# Reshaping a minibinder for a Pectinatus Cof hydrolase

The target is a Cof subfamily protein from Pectinatus, a hydrolase of the haloacid dehalogenase superfamily. Its binding site joins two separate stretches of chain, mixing exposed backbone with nonpolar and charged side chains.

Target sequence, possibly one domain of the protein: MAIKLIVSDLDGTLLNSQKLVSETSINLMQKAAEQDVDVSIATGRMHACAAFFGREIHSKVPVISCNGGMVRTADTDELIYEKYIDDTVAEALLAFLFENDVYCSWYIGIKNLAPYFSWKMFPDYITVKTLNFIETGKAYKKYTHKITQFILRDNKKLPVDILAELEEKFGKYVSFQQNTGYTIDITPLATDKGTGLKLLAEYLGINQKEIMVLGDGDNDLPMFAYAGLSVAMGNAKNTVKEKATFVTADCDNDGVAAAIKKVLKI

Starting 84-residue minibinder: MSKVEKTLKIAGEMLEVLKKVSGQPKEVQEIIDVVEDVIEEIEKNGSISRQKELAAINKIFELLNEIEGEDKKIEEALELLKEL

At the start, binder helix 3 reaches from the target's Gln18–Glu23 stretch to its Trp119–Lys129 stretch, where helix 4 joins in. Each round alters the best design so far, and changes carry forward only if they improve on it. All structures and outcomes here are computed predictions, untested by experiment.

## Round 1: L54I and F61Y

Problem: What do a rebranched side chain and an added hydroxyl do?

Solution: Predicted affinity falls. Binder Ile54 still meets target Leu20, and Tyr61 adds hydrogen bonds to the backbone of target Trp119 and Phe122. These contacts don't explain the drop.

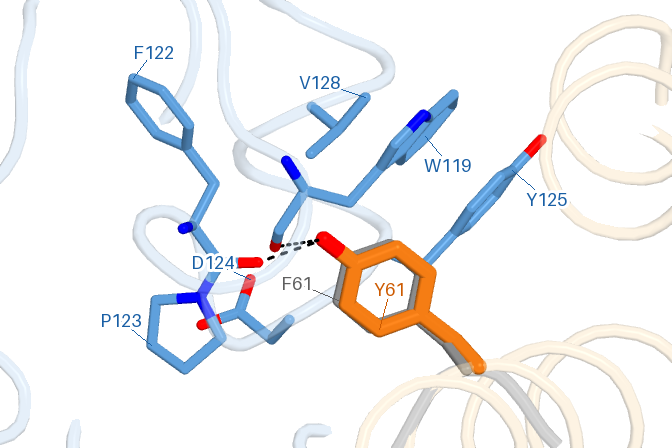
F61Y, old side chain gray and new orange, with target Trp119, Phe122 and Tyr125 in blue. Throughout, dashed lines are the polar contacts of just the one model drawn; the description keeps to bonds found in a majority of the models.

## Round 2: Q51L and A55N

Problem: Can position 51 turn nonpolar while 55 turns polar?

Solution: The pair is predicted to be severely damaging, leaving no reliable pose. Leucine cannot reproduce binder Gln51's hydrogen bond to the target's Val21 backbone, but either change could be responsible.

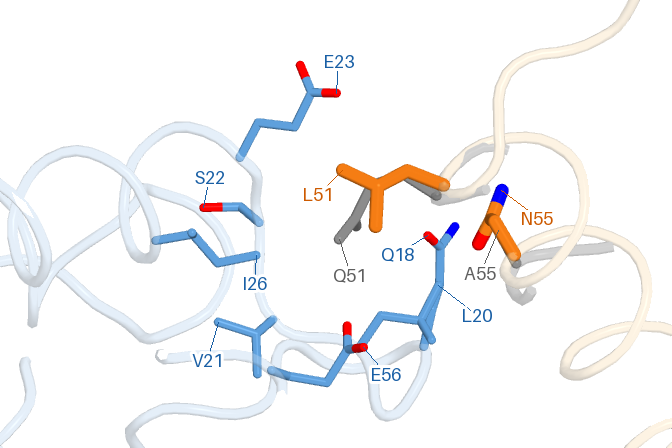
Q51L and A55N near target Gln18, Leu20, Val21 and Glu23.

## Round 3: A55R and L84F

Problem: What if two residues that only graze the target grow?

Solution: The design ranks lower. Binder Arg55 rests against target Gln18, while Phe84 stays marginal, so the contacts offer no clear cause.

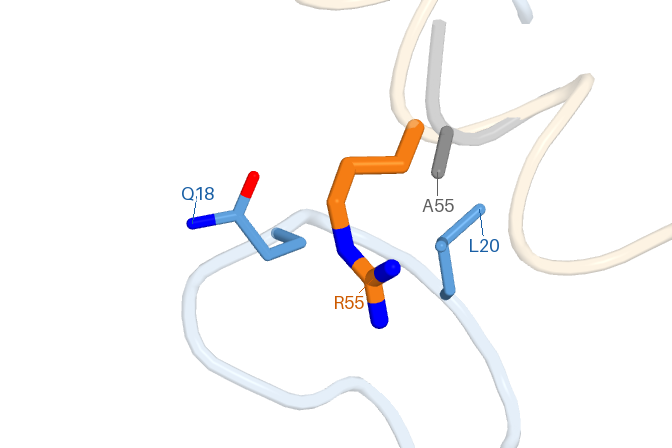
A55R beside target Gln18 and Leu20.

## Round 4: A55I and N65S

Problem: How does a larger residue at 55 fare with a smaller one at 65?

Solution: Predicted affinity falls. Binder Ile55 reaches target Gln18 and Leu20, but position 65 loses its backbone hydrogen bond to target Lys120. Helix 4 also sheds some packing.

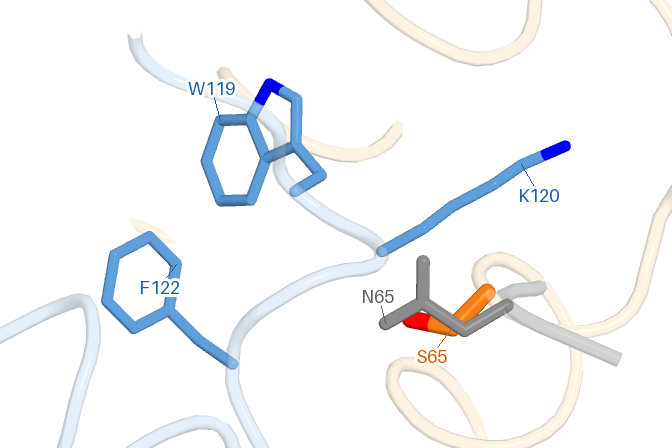
N65S near target Trp119, Lys120 and Phe122.

## Round 5: A55M and N58W

Problem: Does the middle of helix 3 accept bulky nonpolar residues?

Solution: This variant ranks far lower and cannot be placed confidently. Tryptophan replaces the binder amide that bonds to the target's Gln18 backbone, and either new residue may crowd the site.

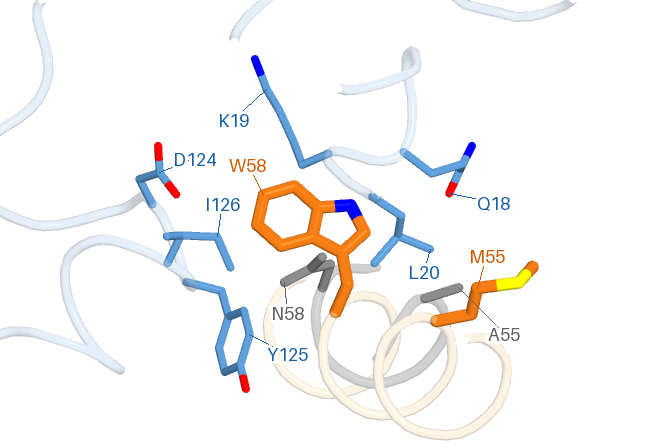
N58W and A55M near target Gln18, Leu20 and Tyr125.

## Round 6: Q51N and N58Q

Problem: What happens when one amide shortens and another lengthens?

Solution: The swap is predicted to be tolerated, ranking about level. Hydrogen bonds to target Val21 and Gln18 disappear, but binder Gln58 finds the backbone of target Tyr125 and touches Asp124, perhaps compensating.

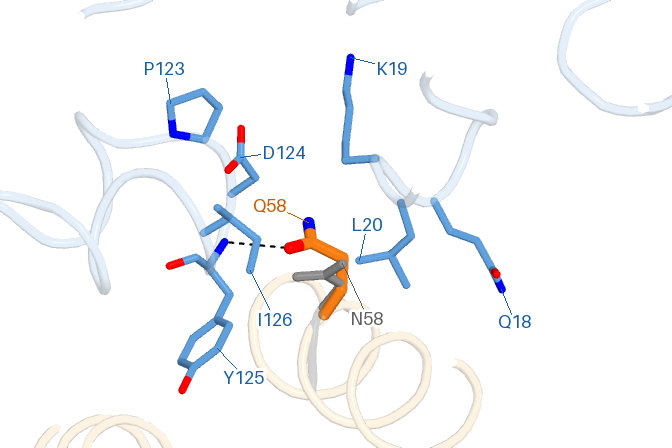
N58Q with target Gln18, Asp124 and Tyr125.

## Round 7: N65F and L78F

Problem: Do aromatic rings suit the area around target Trp119?

Solution: Predicted affinity holds steady. Binder Phe65 lies against target Lys120 and Pro123, and Phe78 meets target Trp119 as leucine does. The extra packing brings no net gain.

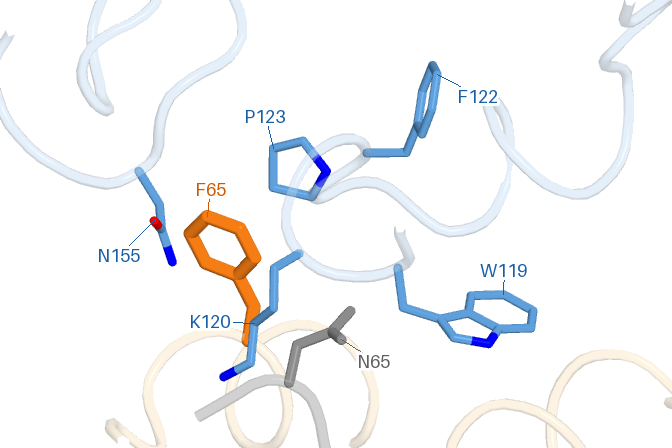
N65F near target Trp119, Lys120 and Pro123.

## Round 8: S47N and Q51R

Problem: What do a loop amide and a positive charge at 51 contribute?

Solution: The ranking hardly moves. Binder Arg51 keeps the bond to target Val21 and forms a salt bridge with Glu23, possibly offset by the cost of shedding water. Binder Asn47 makes no lasting contact.

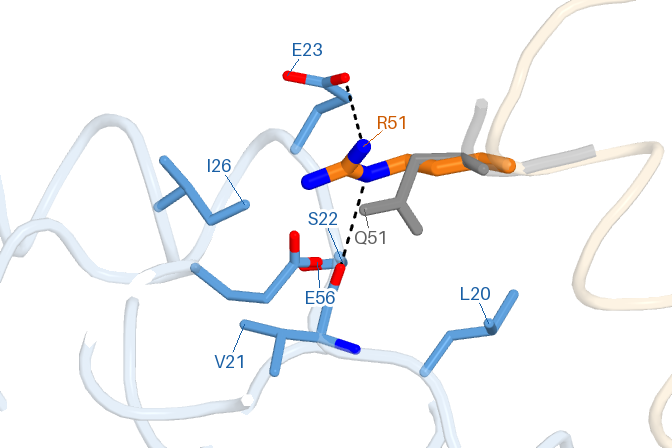
Q51R with target Val21, Glu23 and Glu56.

## Round 9: L54D

Problem: Can an acid replace leucine at 54?

Solution: The change is predicted to be damaging. Binder Asp54 nearly loses touch with target Leu20, and a distant hydrogen bond to target Lys129 goes too. A short, charged side chain probably suits this nonpolar patch poorly.

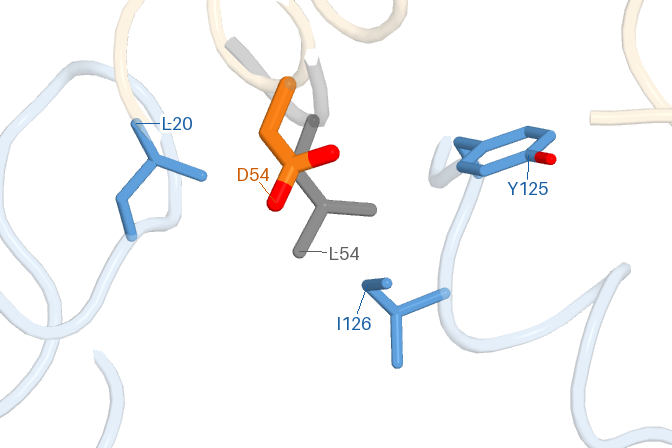
L54D near target Leu20, Tyr125 and Ile126.

## Round 10: N65S and L81K

Problem: How does serine at 65 combine with lysine at 81?

Solution: Predicted affinity falls sharply, and no dependable pose emerges. Binder Leu81 only brushes target Tyr125, so a charge there may upset the binder's own packing, though serine could contribute.

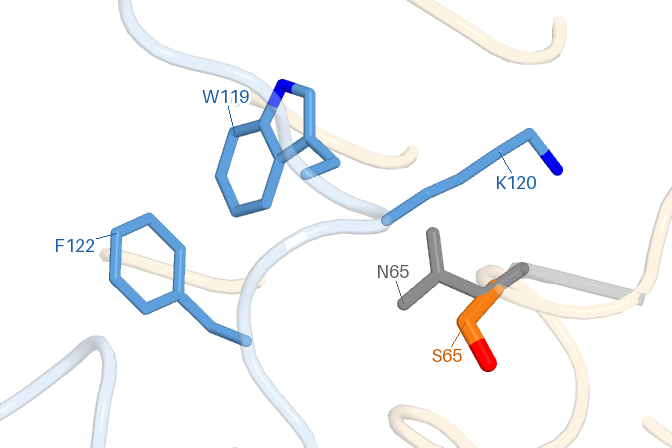
N65S, laid onto the earlier design's pose, near target Trp119, Lys120 and Phe122.

## Round 11: R50Y and N65R

Problem: What follows from tyrosine at 50 and arginine at 65?

Solution: Predicted affinity rises, and this replaces the start as the best design so far. Binder position 50, previously without a stable partner, now touches and hydrogen-bonds to target Glu56. Binder Arg65 lies along target Trp119 and Pro123, bonding to the backbone of Lys120 and Phe122. Either change could supply the gain.

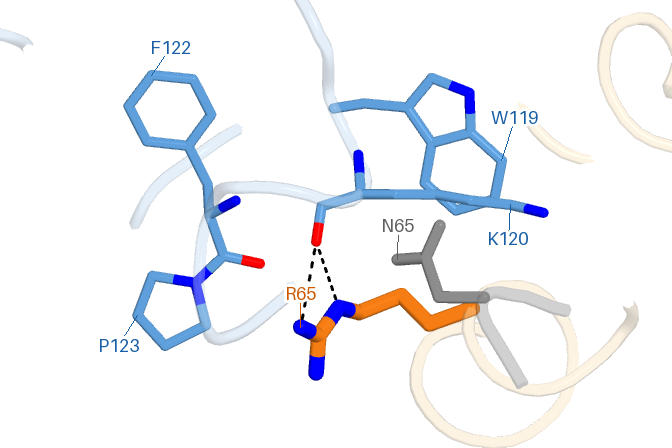
N65R with target Trp119, Lys120, Phe122 and Pro123.

## Round 12: N58D and D71A

Problem: What if position 58 gains an acid and 71 loses one?

Solution: The design ranks far lower, and its placement is uncertain. Binder Asp71 has no steady target contact to lose, so suspicion falls on Asp58, which cannot donate a side-chain hydrogen bond to target backbone as asparagine and glutamine can.

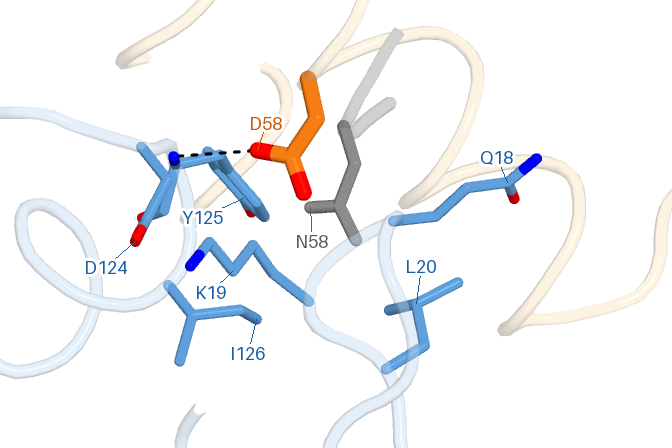
N58D near target Gln18, Asp124 and Tyr125.

## Round 13: Q51R

Problem: How does arginine at 51 behave beside binder Tyr50?

Solution: It is predicted to be tolerated, with no gain to carry forward. The bond to target Val21 persists, and the added salt bridge goes to target Glu56 this time.

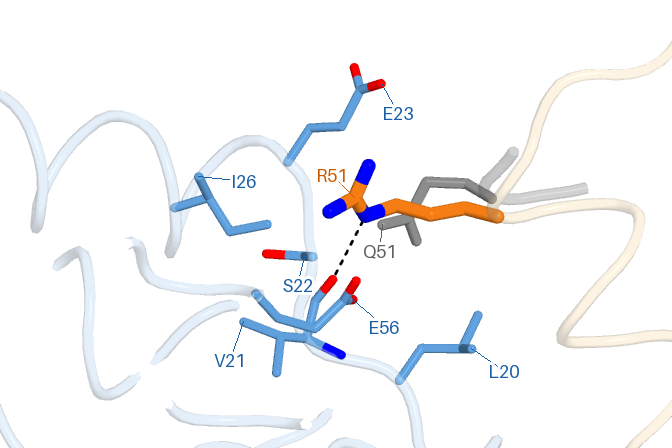
Q51R near target Val21, Glu23 and Glu56.

## Round 14: A55R and E68R

Problem: Do arginines suit two lightly engaged positions?

Solution: Predicted affinity falls. Binder Arg55 meets target Leu20, while Arg68 finds no stable partner. Binder Leu64, Ile74 and Glu75 lose their packing against target Trp119, which may explain the decline.

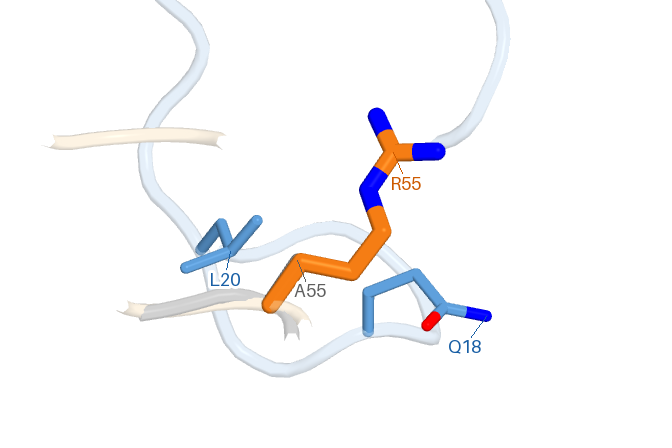
A55R with target Gln18 and Leu20.

## Round 15: Y50H and R65L

Problem: What do a smaller ring at 50 and leucine at 65 do?

Solution: Together they are predicted to be advantageous, and both carry forward. Binder His50 preserves the bond to target Glu56. Binder Leu65 gives up the bond to target Phe122 but still covers Trp119 and Pro123, which may prefer an uncharged neighbor. Binder Phe61 also reaches that proline. Neither change is tested alone.

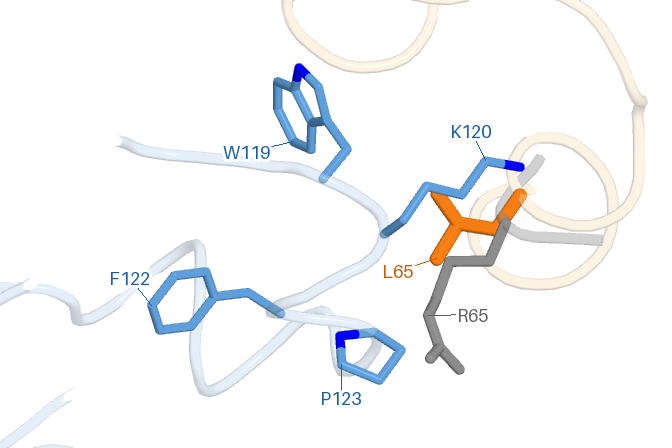
R65L near target Trp119, Lys120 and Pro123.

## Round 16: L65N and K82H

Problem: What if asparagine returns to 65 and histidine enters at 82?

Solution: The variant ranks lower. Binder His82 keeps lysine's contacts, whereas Asn65 trades packing against target Trp119 and Pro123 for a bond to Trp119's backbone and contact with Lys120. Lost nonpolar contact is a plausible cause.

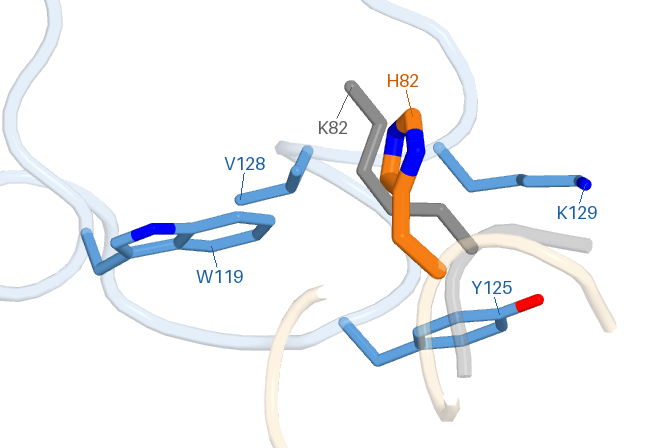
K82H with target Trp119, Val128 and Lys129.

## Round 17: K82L

Problem: How does leucine compare with lysine at 82?

Solution: Predicted affinity rises, and the change is kept. Binder Leu82 retains contact with target Trp119 and Val128 and the backbone bond to Lys129, while adding packing against Tyr125 and Lys129. A branched, uncharged side chain probably fits this largely nonpolar surface better.

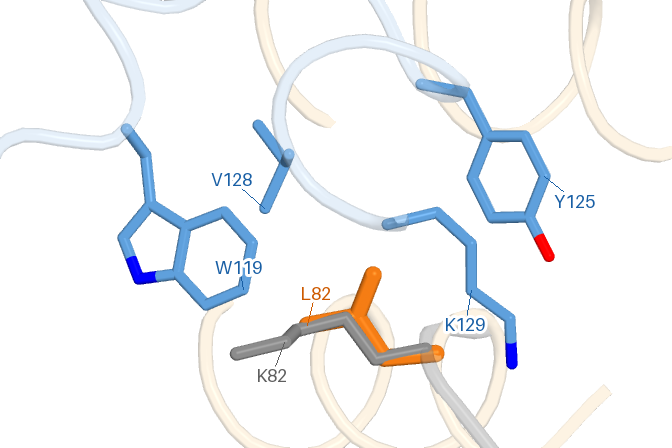
K82L with target Trp119, Tyr125, Val128 and Lys129.

## The final design: R50H, N65L and K82L

The overall best design comes from round 17. It ranks far higher than the start, with a confidently predicted interface.

Final sequence: MSKVEKTLKIAGEMLEVLKKVSGQPKEVQEIIDVVEDVIEEIEKNGSISHQKELAAINKIFELLLEIEGEDKKIEEALELLLEL

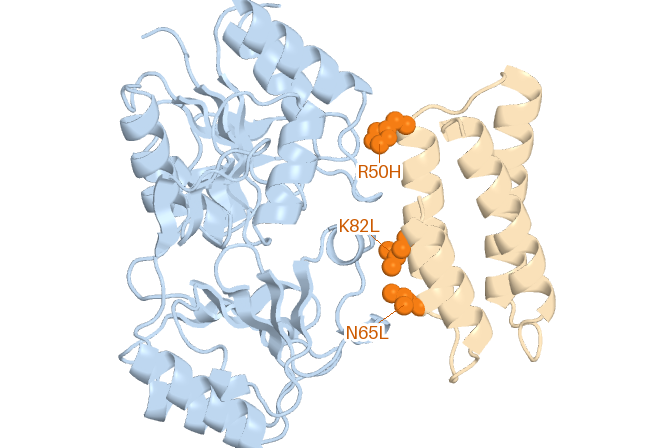
The final complex, target pale blue and binder pale orange, with side chains that differ from the start as orange spheres.

## What this target wants

The predictions favor nonpolar cover over target Trp119, Pro123, Tyr125 and Val128, supplied by binder Ile57, Phe61, Leu65, Leu78 and Leu82. They also favor binder Leu54 against target Leu20. Evidence is clearest at 54 and 82, where single changes shift the ranking.

For polar contacts, they favor a hydrogen-bonding ring at binder position 50, facing target Glu56, and a neutral amide at 58 that can reach target backbone. Binder position 51 accepts glutamine, asparagine or arginine, with no predicted reward for a salt bridge.

The predictions argue against acids at 54 or 58, tryptophan at 58, leucine at 51, serine at 65, lysine at 81 and enlarging binder Ala55, although all but the first warning rest on paired changes.